# Mutating a helical minibinder against a PilT domain protein

The starting design is an 80-residue, three-helix minibinder against a PilT protein domain protein from Cyanophyceae.

Target sequence: MSKIYQIVVDTNVLVSGLRSNLGASYKLLSILNDRRWQVNVSTALLFEYEEILKDASKDLGLTLQEVDLAIAAICNIANFHPIFFLWRPMLKDADDEFLIDLAMKAQADFIITYNQRDLQAVERFGIQVVTPKRFLQIVGEVES

Starting design: SFLRGLRKILKSDEDLEFVLSLLRKEQKAIDAWLDVRIKEFEEAGDAAAQVLKNYKARVKAAYEQFYEDVREIYAEYLRQ

Co-folded model of the target and the binder:
Amino acid sequence: MSKIYQIVVDTNVLVSGLRSNLGASYKLLSILNDRRWQVNVSTALLFEYEEILKDASKDLGLTLQEVDLAIAAICNIANFHPIFFLWRPMLKDADDEFLIDLAMKAQADFIITYNQRDLQAVERFGIQVVTPKRFLQIVGEVES
Amino acid sequence: SFLRGLRKILKSDEDLEFVLSLLRKEQKAIDAWLDVRIKEFEEAGDAAAQVLKNYKARVKAAYEQFYEDVREIYAEYLRQ
């Protein structure tokens, strides 16, 4: 009966939630497999997850195998979207273009990120750009 | 909305083949990425291998559907 929110999780949220268990990012990751929403990924996003998490693995206290397991866990619950946009840097000044393309293709309700400034333009398309804490407030996991 | 952007691009047989070739390259890259991890998890006896095998099947189905969507967009253009 309730709407299932379509969400896209930015890489910086993964990094934050794997770095510390004391915040909204960690809480979101710990309950990510939830029927109230559907996580969406693309090839480009998964490759960014791998690159960034493996580059940060020492700082995160994770082995490379543990990073691969974390990505496999996301793959287990996420809906996959092909995106050819990887071959077309049409917005050469926008590092997050593939994230916007994924959100558009998935018809996302939310992009969950700490980088709201660079993504706010998508809000004109009905996509809300929110922090993990704000998302958890919206879905009733954290008090407003 | 994303498919609307494709309608602006797909104006010739050459445009169609260009888009499909990019999708095939992307699919090949994610397939190779998955195959390496699947093999590593299988050799370790880790259940994550089966998770990634199931995901690989979903990825393949997603690409097959998207190829069909791209071809249909071009077919609609030709019918105009």

All structures here, and each mutation's effect on binding, are computed rather than measured. Residues belong to the binder unless marked as the target's.

Helix 1 rests Phe2 and Leu6 against target Phe84, in a loop. Helix 2 lays Trp33 across target Phe47, Glu50 and Ile71, while Arg37 forms salt bridges with target Glu50 and Asp68. Helix 3 covers target Cys75, Phe80 and Pro82, with Tyr55, Tyr63 and Phe66 supplying aromatic rings. Each mutant is compared with the working design, the best so far.

## E26F

The E26F mutant is predicted to bind far more weakly than the starting design. Glu26, on helix 2, only grazes target Thr43 and the loop around target Phe84. A rigid ring may not fit there, but the mutant has no reliable pose to confirm this.

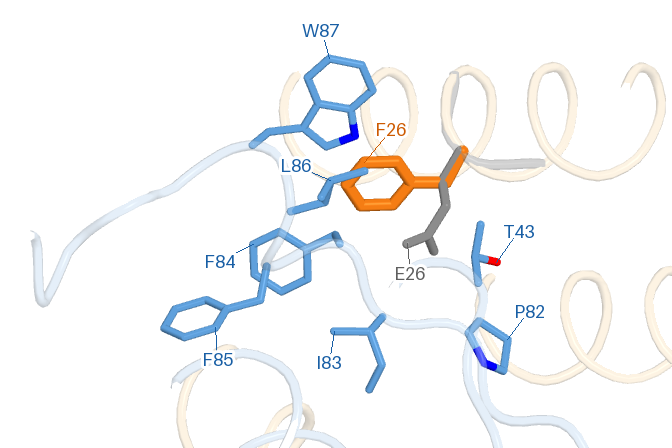
E26F overlaid on the earlier pose near target Thr43, Phe84 and Trp87, with the old side chain gray, the new one orange and target residues blue. Here and below, any dashes link polar atoms that lie close in one sampled model; only those that persist from model to model count as bonds in the text.

## A32E, R37K and Y55F

Following these mutations, the target is expected to be bound far worse. Ala32 has no lasting contact, Arg37 holds salt bridges, and Tyr55 lies against target Leu46, Cys75 and Phe80. Lysine keeps arginine's charge but is less able to span acidic partners. The mutant cannot be placed confidently, so the cause stays open.

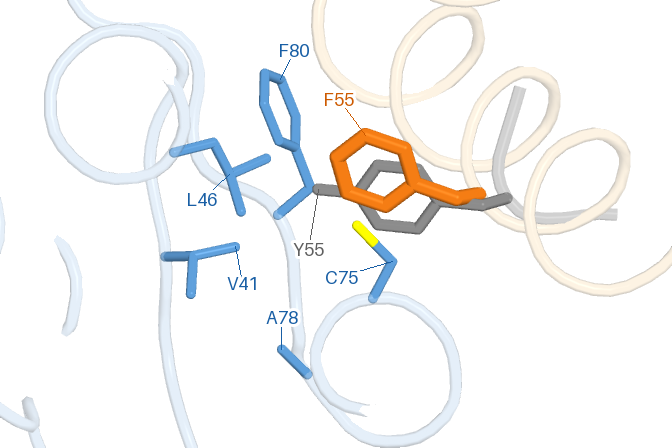
Y55F overlaid on the earlier pose beside target Leu46, Cys75 and Phe80.

## L22V, E26V and F41N

Predicted binding deteriorates sharply after these helix 2 mutations. Leu22 normally meets target Trp87, and Phe41 covers target Asp68 and Leu69. Both lose nonpolar surface, and valine at positions 22 and 26 suits a helix poorly. Either could matter, but no dependable pose emerges.

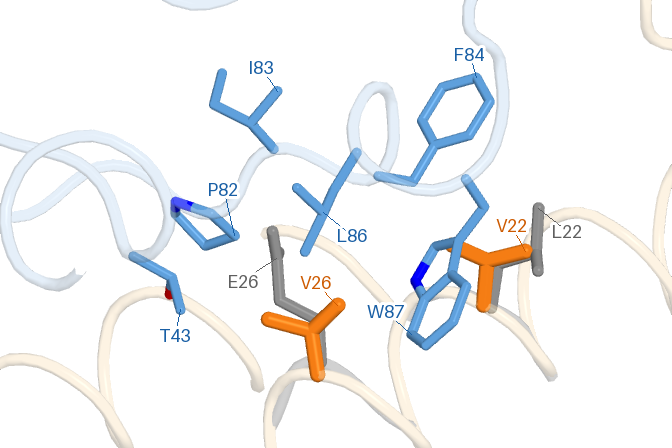
E26V and L22V overlaid on the earlier pose near target Thr43, Phe84 and Trp87.

## F2R, R37Y and R58D

For this mutant, computed affinity falls steeply. The binder shifts: Arg2 leaves target Phe84 and pairs with target Glu97 and Asp101, Tyr37 replaces salt bridges with hydrogen bonds, and Asp58 loses arginine's bonds to the target backbone. Leu6 and Leu23 also leave target Phe84. The new polar contacts apparently cannot repay these losses.

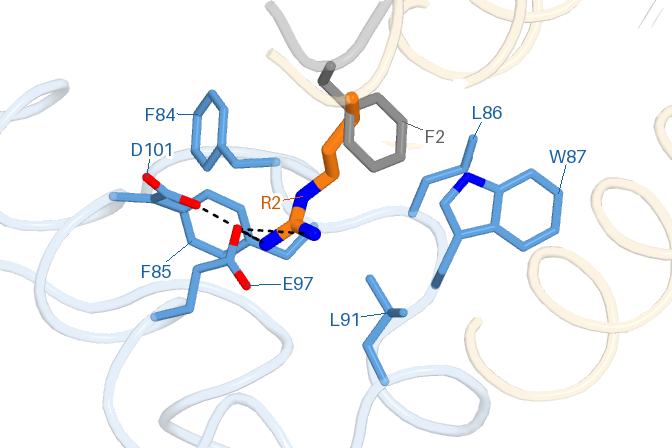
F2R near target Phe84, Glu97 and Asp101, with the old binder overlaid on the new pose.

## L22R, E26I and V51D

In short, much worse binding is predicted. Charges replace Leu22, against target Trp87, and Val51, against target Asn76, while position 26 turns hydrophobic. Partly burying those charges may be costly, though the mutant's placement is too uncertain to tell.

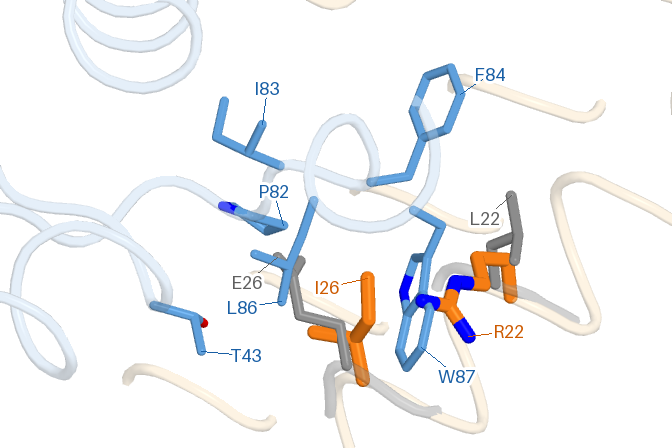
E26I and L22R overlaid on the earlier pose near target Thr43, Phe84 and Trp87.

## I30N, W33R and R58L

This mutant's modelled binding is far weaker than the working design's. Ile30 and Trp33 both cover target Phe47, which polar replacements should suit poorly. Leucine's side chain also cannot reproduce Arg58's hydrogen bonds to the backbone of target Cys75 and Ala78. No convincing pose remains.

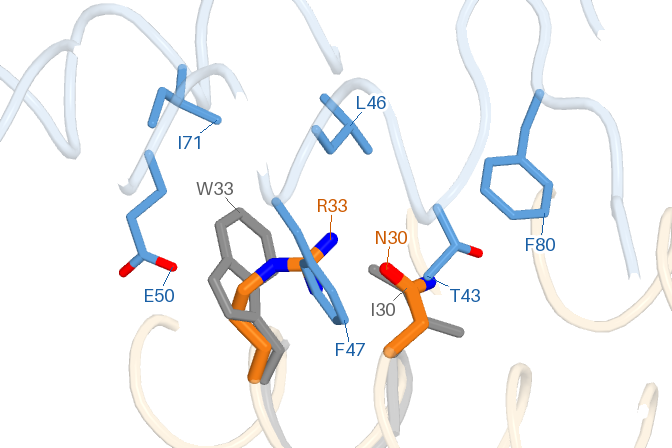
W33R and I30N overlaid on the earlier pose beside target Thr43, Phe47 and Glu50.

## Y55F

Following Y55F alone, the target is expected to be bound far worse. Only a hydroxyl is removed from the ring facing target Leu46, Cys75 and Phe80, yet the binder can no longer be placed reliably. The contacts do not explain why. The starting design remains the working design.

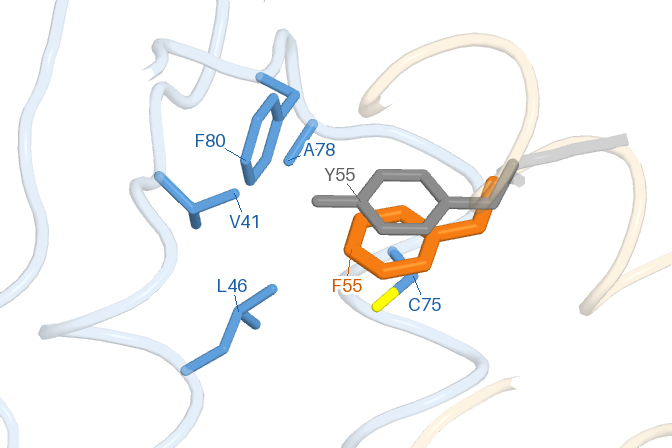
Y55F overlaid on the earlier pose among target Val41, Leu46, Cys75 and Phe80.

## F2Y, R4D and E40A

Predicted binding improves greatly, and all three mutations enter the working design. Tyr2 hydrogen-bonds to the backbone of target Phe84 and lies against target Leu86, Met104 and Lys105. Further along helix 1, Leu6 and Ile9 gain contact with target Leu86, and Ile9 also reaches target Phe84.

Ala40 removes a negative charge near target Asp68, plausibly easing repulsion. Position 4 has no steady contact before or after. Because the mutations arrive together, none can take sole credit.

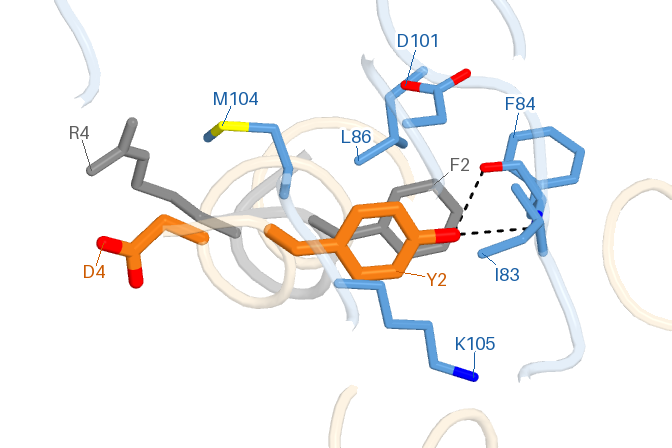
F2Y and R4D, shown with target Phe84, Leu86, Met104 and Lys105.

## I30T, W33F and F66Y

Relative to the new working design, computed affinity drops sharply. Thr30 gains a hydrogen bond to target Thr43, but Phe33 loses tryptophan's bond to target Glu50, and Tyr66 loses contact with target Lys105. Phe33 keeps its packing partners, so tryptophan's ring NH may matter, although it is not tested alone.

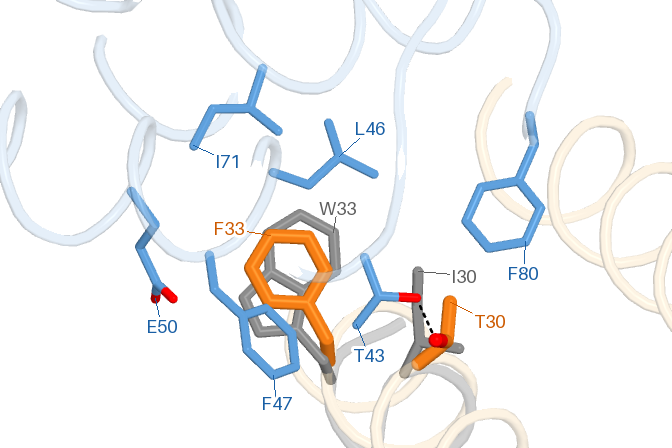
W33F and I30T beside target Thr43, Phe47, Glu50 and Phe80.

## L23I, F41M and F66Q

The prediction, briefly, is much worse binding. Ile23 loses leucine's contact with target Phe84, and Gln66 keeps target Pro82 but not target Lys105. Met41 retains phenylalanine's partners. Tyr2 also loses its backbone hydrogen bond, suggesting a looser hold on the target loop.

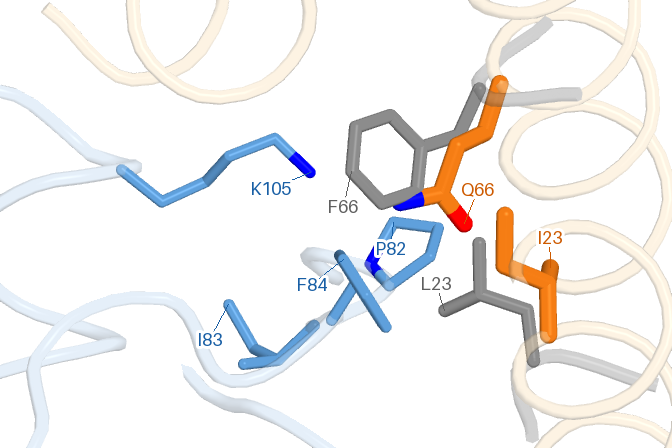
F66Q and L23I near target Pro82, Phe84 and Lys105.

## Y2F, F41M and A62S

This mutant is predicted to bind far more weakly than the working design. Ser62 adds a hydrogen bond to the backbone of target Phe80, and Met41 still meets target Asp68 and Leu69. Phe2, however, loses the backbone bond to target Phe84 and the contacts with target Leu86 and Met104. This supports a role for Tyr2's hydroxyl without isolating it.

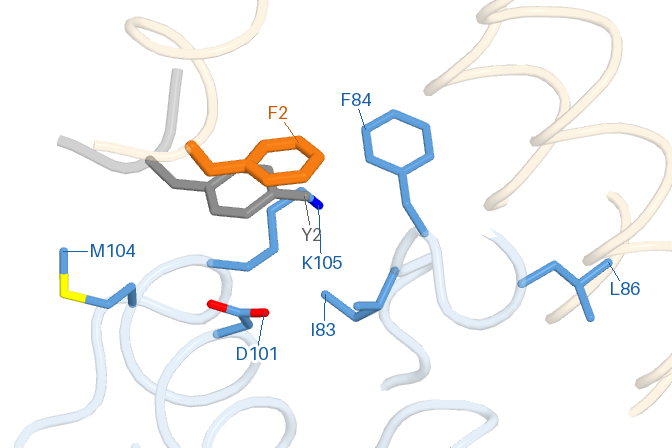
Y2F beside target Phe84, Leu86, Met104 and Lys105.

## R58M

Following R58M, the target is expected to be bound far worse. Arg58, on helix 3, hydrogen-bonds to the backbone of target Ala78, whereas methionine merely brushes target Phe80 and Pro82. The binder shifts, and even Tyr2 loses its backbone bond. Arginine therefore seems to help position the whole binder.

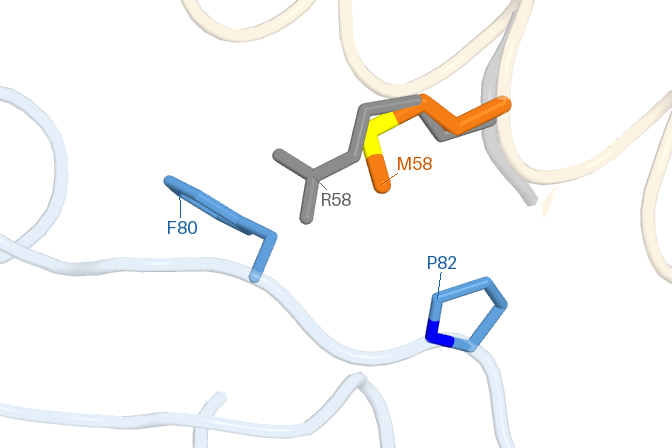
R58M near target Phe80 and Pro82, with the old binder overlaid on the new pose.

## Y55F on the updated working design

Predicted binding improves after Y55F, and the mutation is carried forward. Phe55 keeps target Cys75 and Phe80 and adds target Leu46, while Arg58 gains hydrogen bonds to the backbone of target Cys75 and Asn76. Without its hydroxyl, the ring may settle better into this nonpolar patch. Yet the same mutation fares far worse in the starting design, so any such benefit appears to depend on the surrounding sequence.

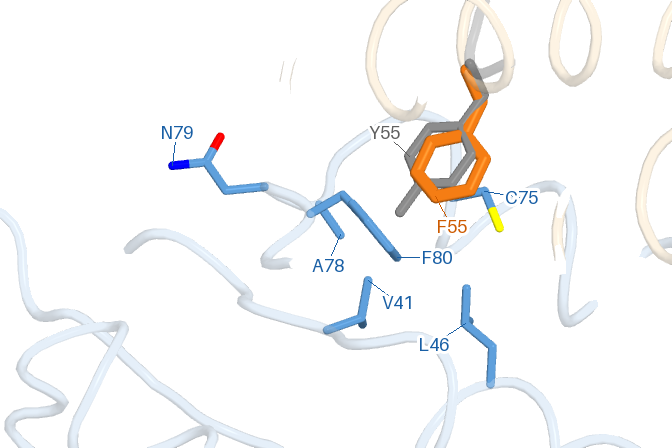
Y55F among target Leu46, Cys75, Ala78 and Phe80.

## G5E

For G5E, computed affinity stays about level. Gly5, on helix 1, scarcely reaches target Leu86; glutamate rests against it and forms a salt bridge with target Arg88. Water competes for such charges, which may explain the lack of gain. The working design keeps Gly5.

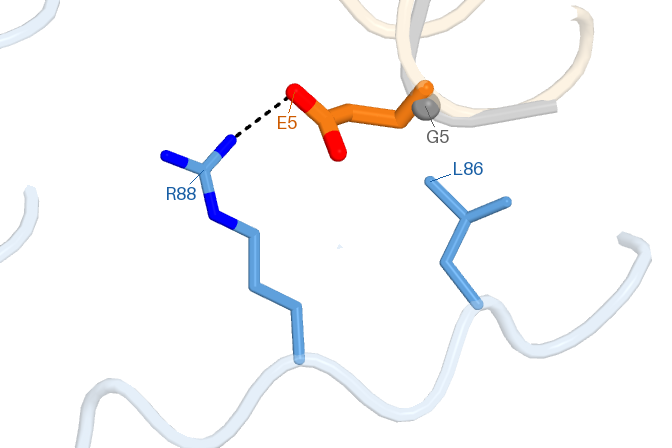
G5E beside target Leu86 and Arg88.

## F18M

In short, F18M is predicted to change binding little. Phe18, on helix 2, leans on target Phe84, which methionine only skims. This contact seems dispensable, perhaps because other side chains surround the same ring. Phe18 stays.

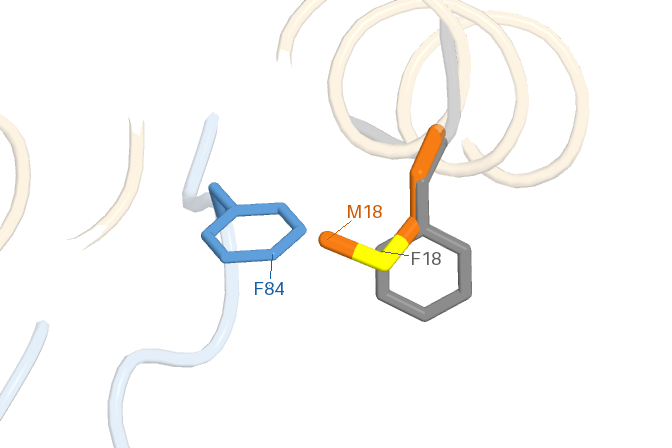
F18M beside target Phe84.

## F55L, Y63L and F66W

Modelled binding of this helix 3 mutant is far weaker than the working design's. Leu55 keeps only target Cys75, and Leu63 loses both target Phe80 and the hydrogen bond to target Thr43. Trp66 additionally reaches target Phe84, but Tyr2 loses its backbone bond there. The smaller leucines may underfill the interface, or tryptophan may displace helix 1.

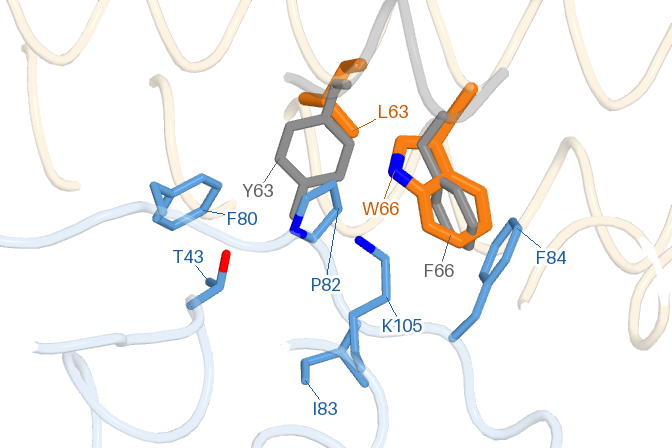
F66W and Y63L near target Thr43, Phe80, Pro82 and Phe84.

## The best design and what this target wants

The best design carries F2Y, R4D, E40A and Y55F. It has a confidently modelled interface and is predicted to bind far better than the start.

Final design: SYLDGLRKILKSDEDLEFVLSLLRKEQKAIDAWLDVRIKAFEEAGDAAAQVLKNFKARVKAAYEQFYEDVREIYAEYLRQ

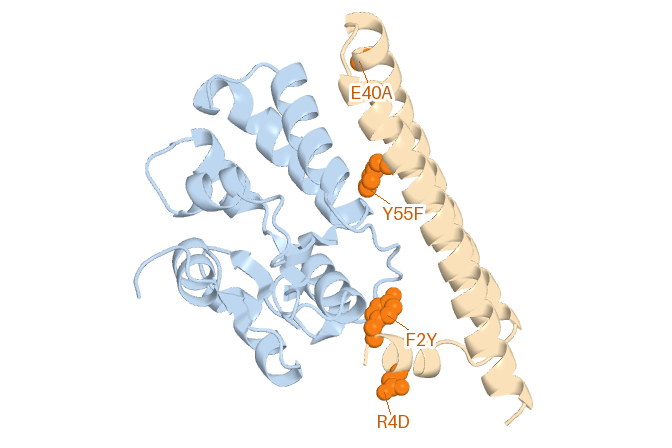
The whole final complex, with the target pale blue, the binder pale orange and side chains that differ from the start as orange spheres.

The predictions favor hydrophobic cover for target Phe84 and Leu86, from residues including Leu6, Ile9 and Leu23, with Tyr2 bonding to the loop's backbone. On helix 2, they favor nonpolar Ile30 and Phe41, Trp33 for both packing and hydrogen bonding, positive Arg37 at target Glu50 and Asp68, and a neutral position 40. These preferences come from combined mutations and remain tentative individually.

On helix 3, they favor aromatic rings at positions 55, 63 and 66 along target Phe80 and Pro82, and Arg58 donating hydrogen bonds to the target backbone. Phe55 is preferred only once F2Y, R4D and E40A are present.

The predictions argue against phenylalanine at position 26, a nonpolar side chain at 58 and, less certainly, polar replacements at the hydrophobic contacts. An extra salt bridge does not by itself raise predicted affinity.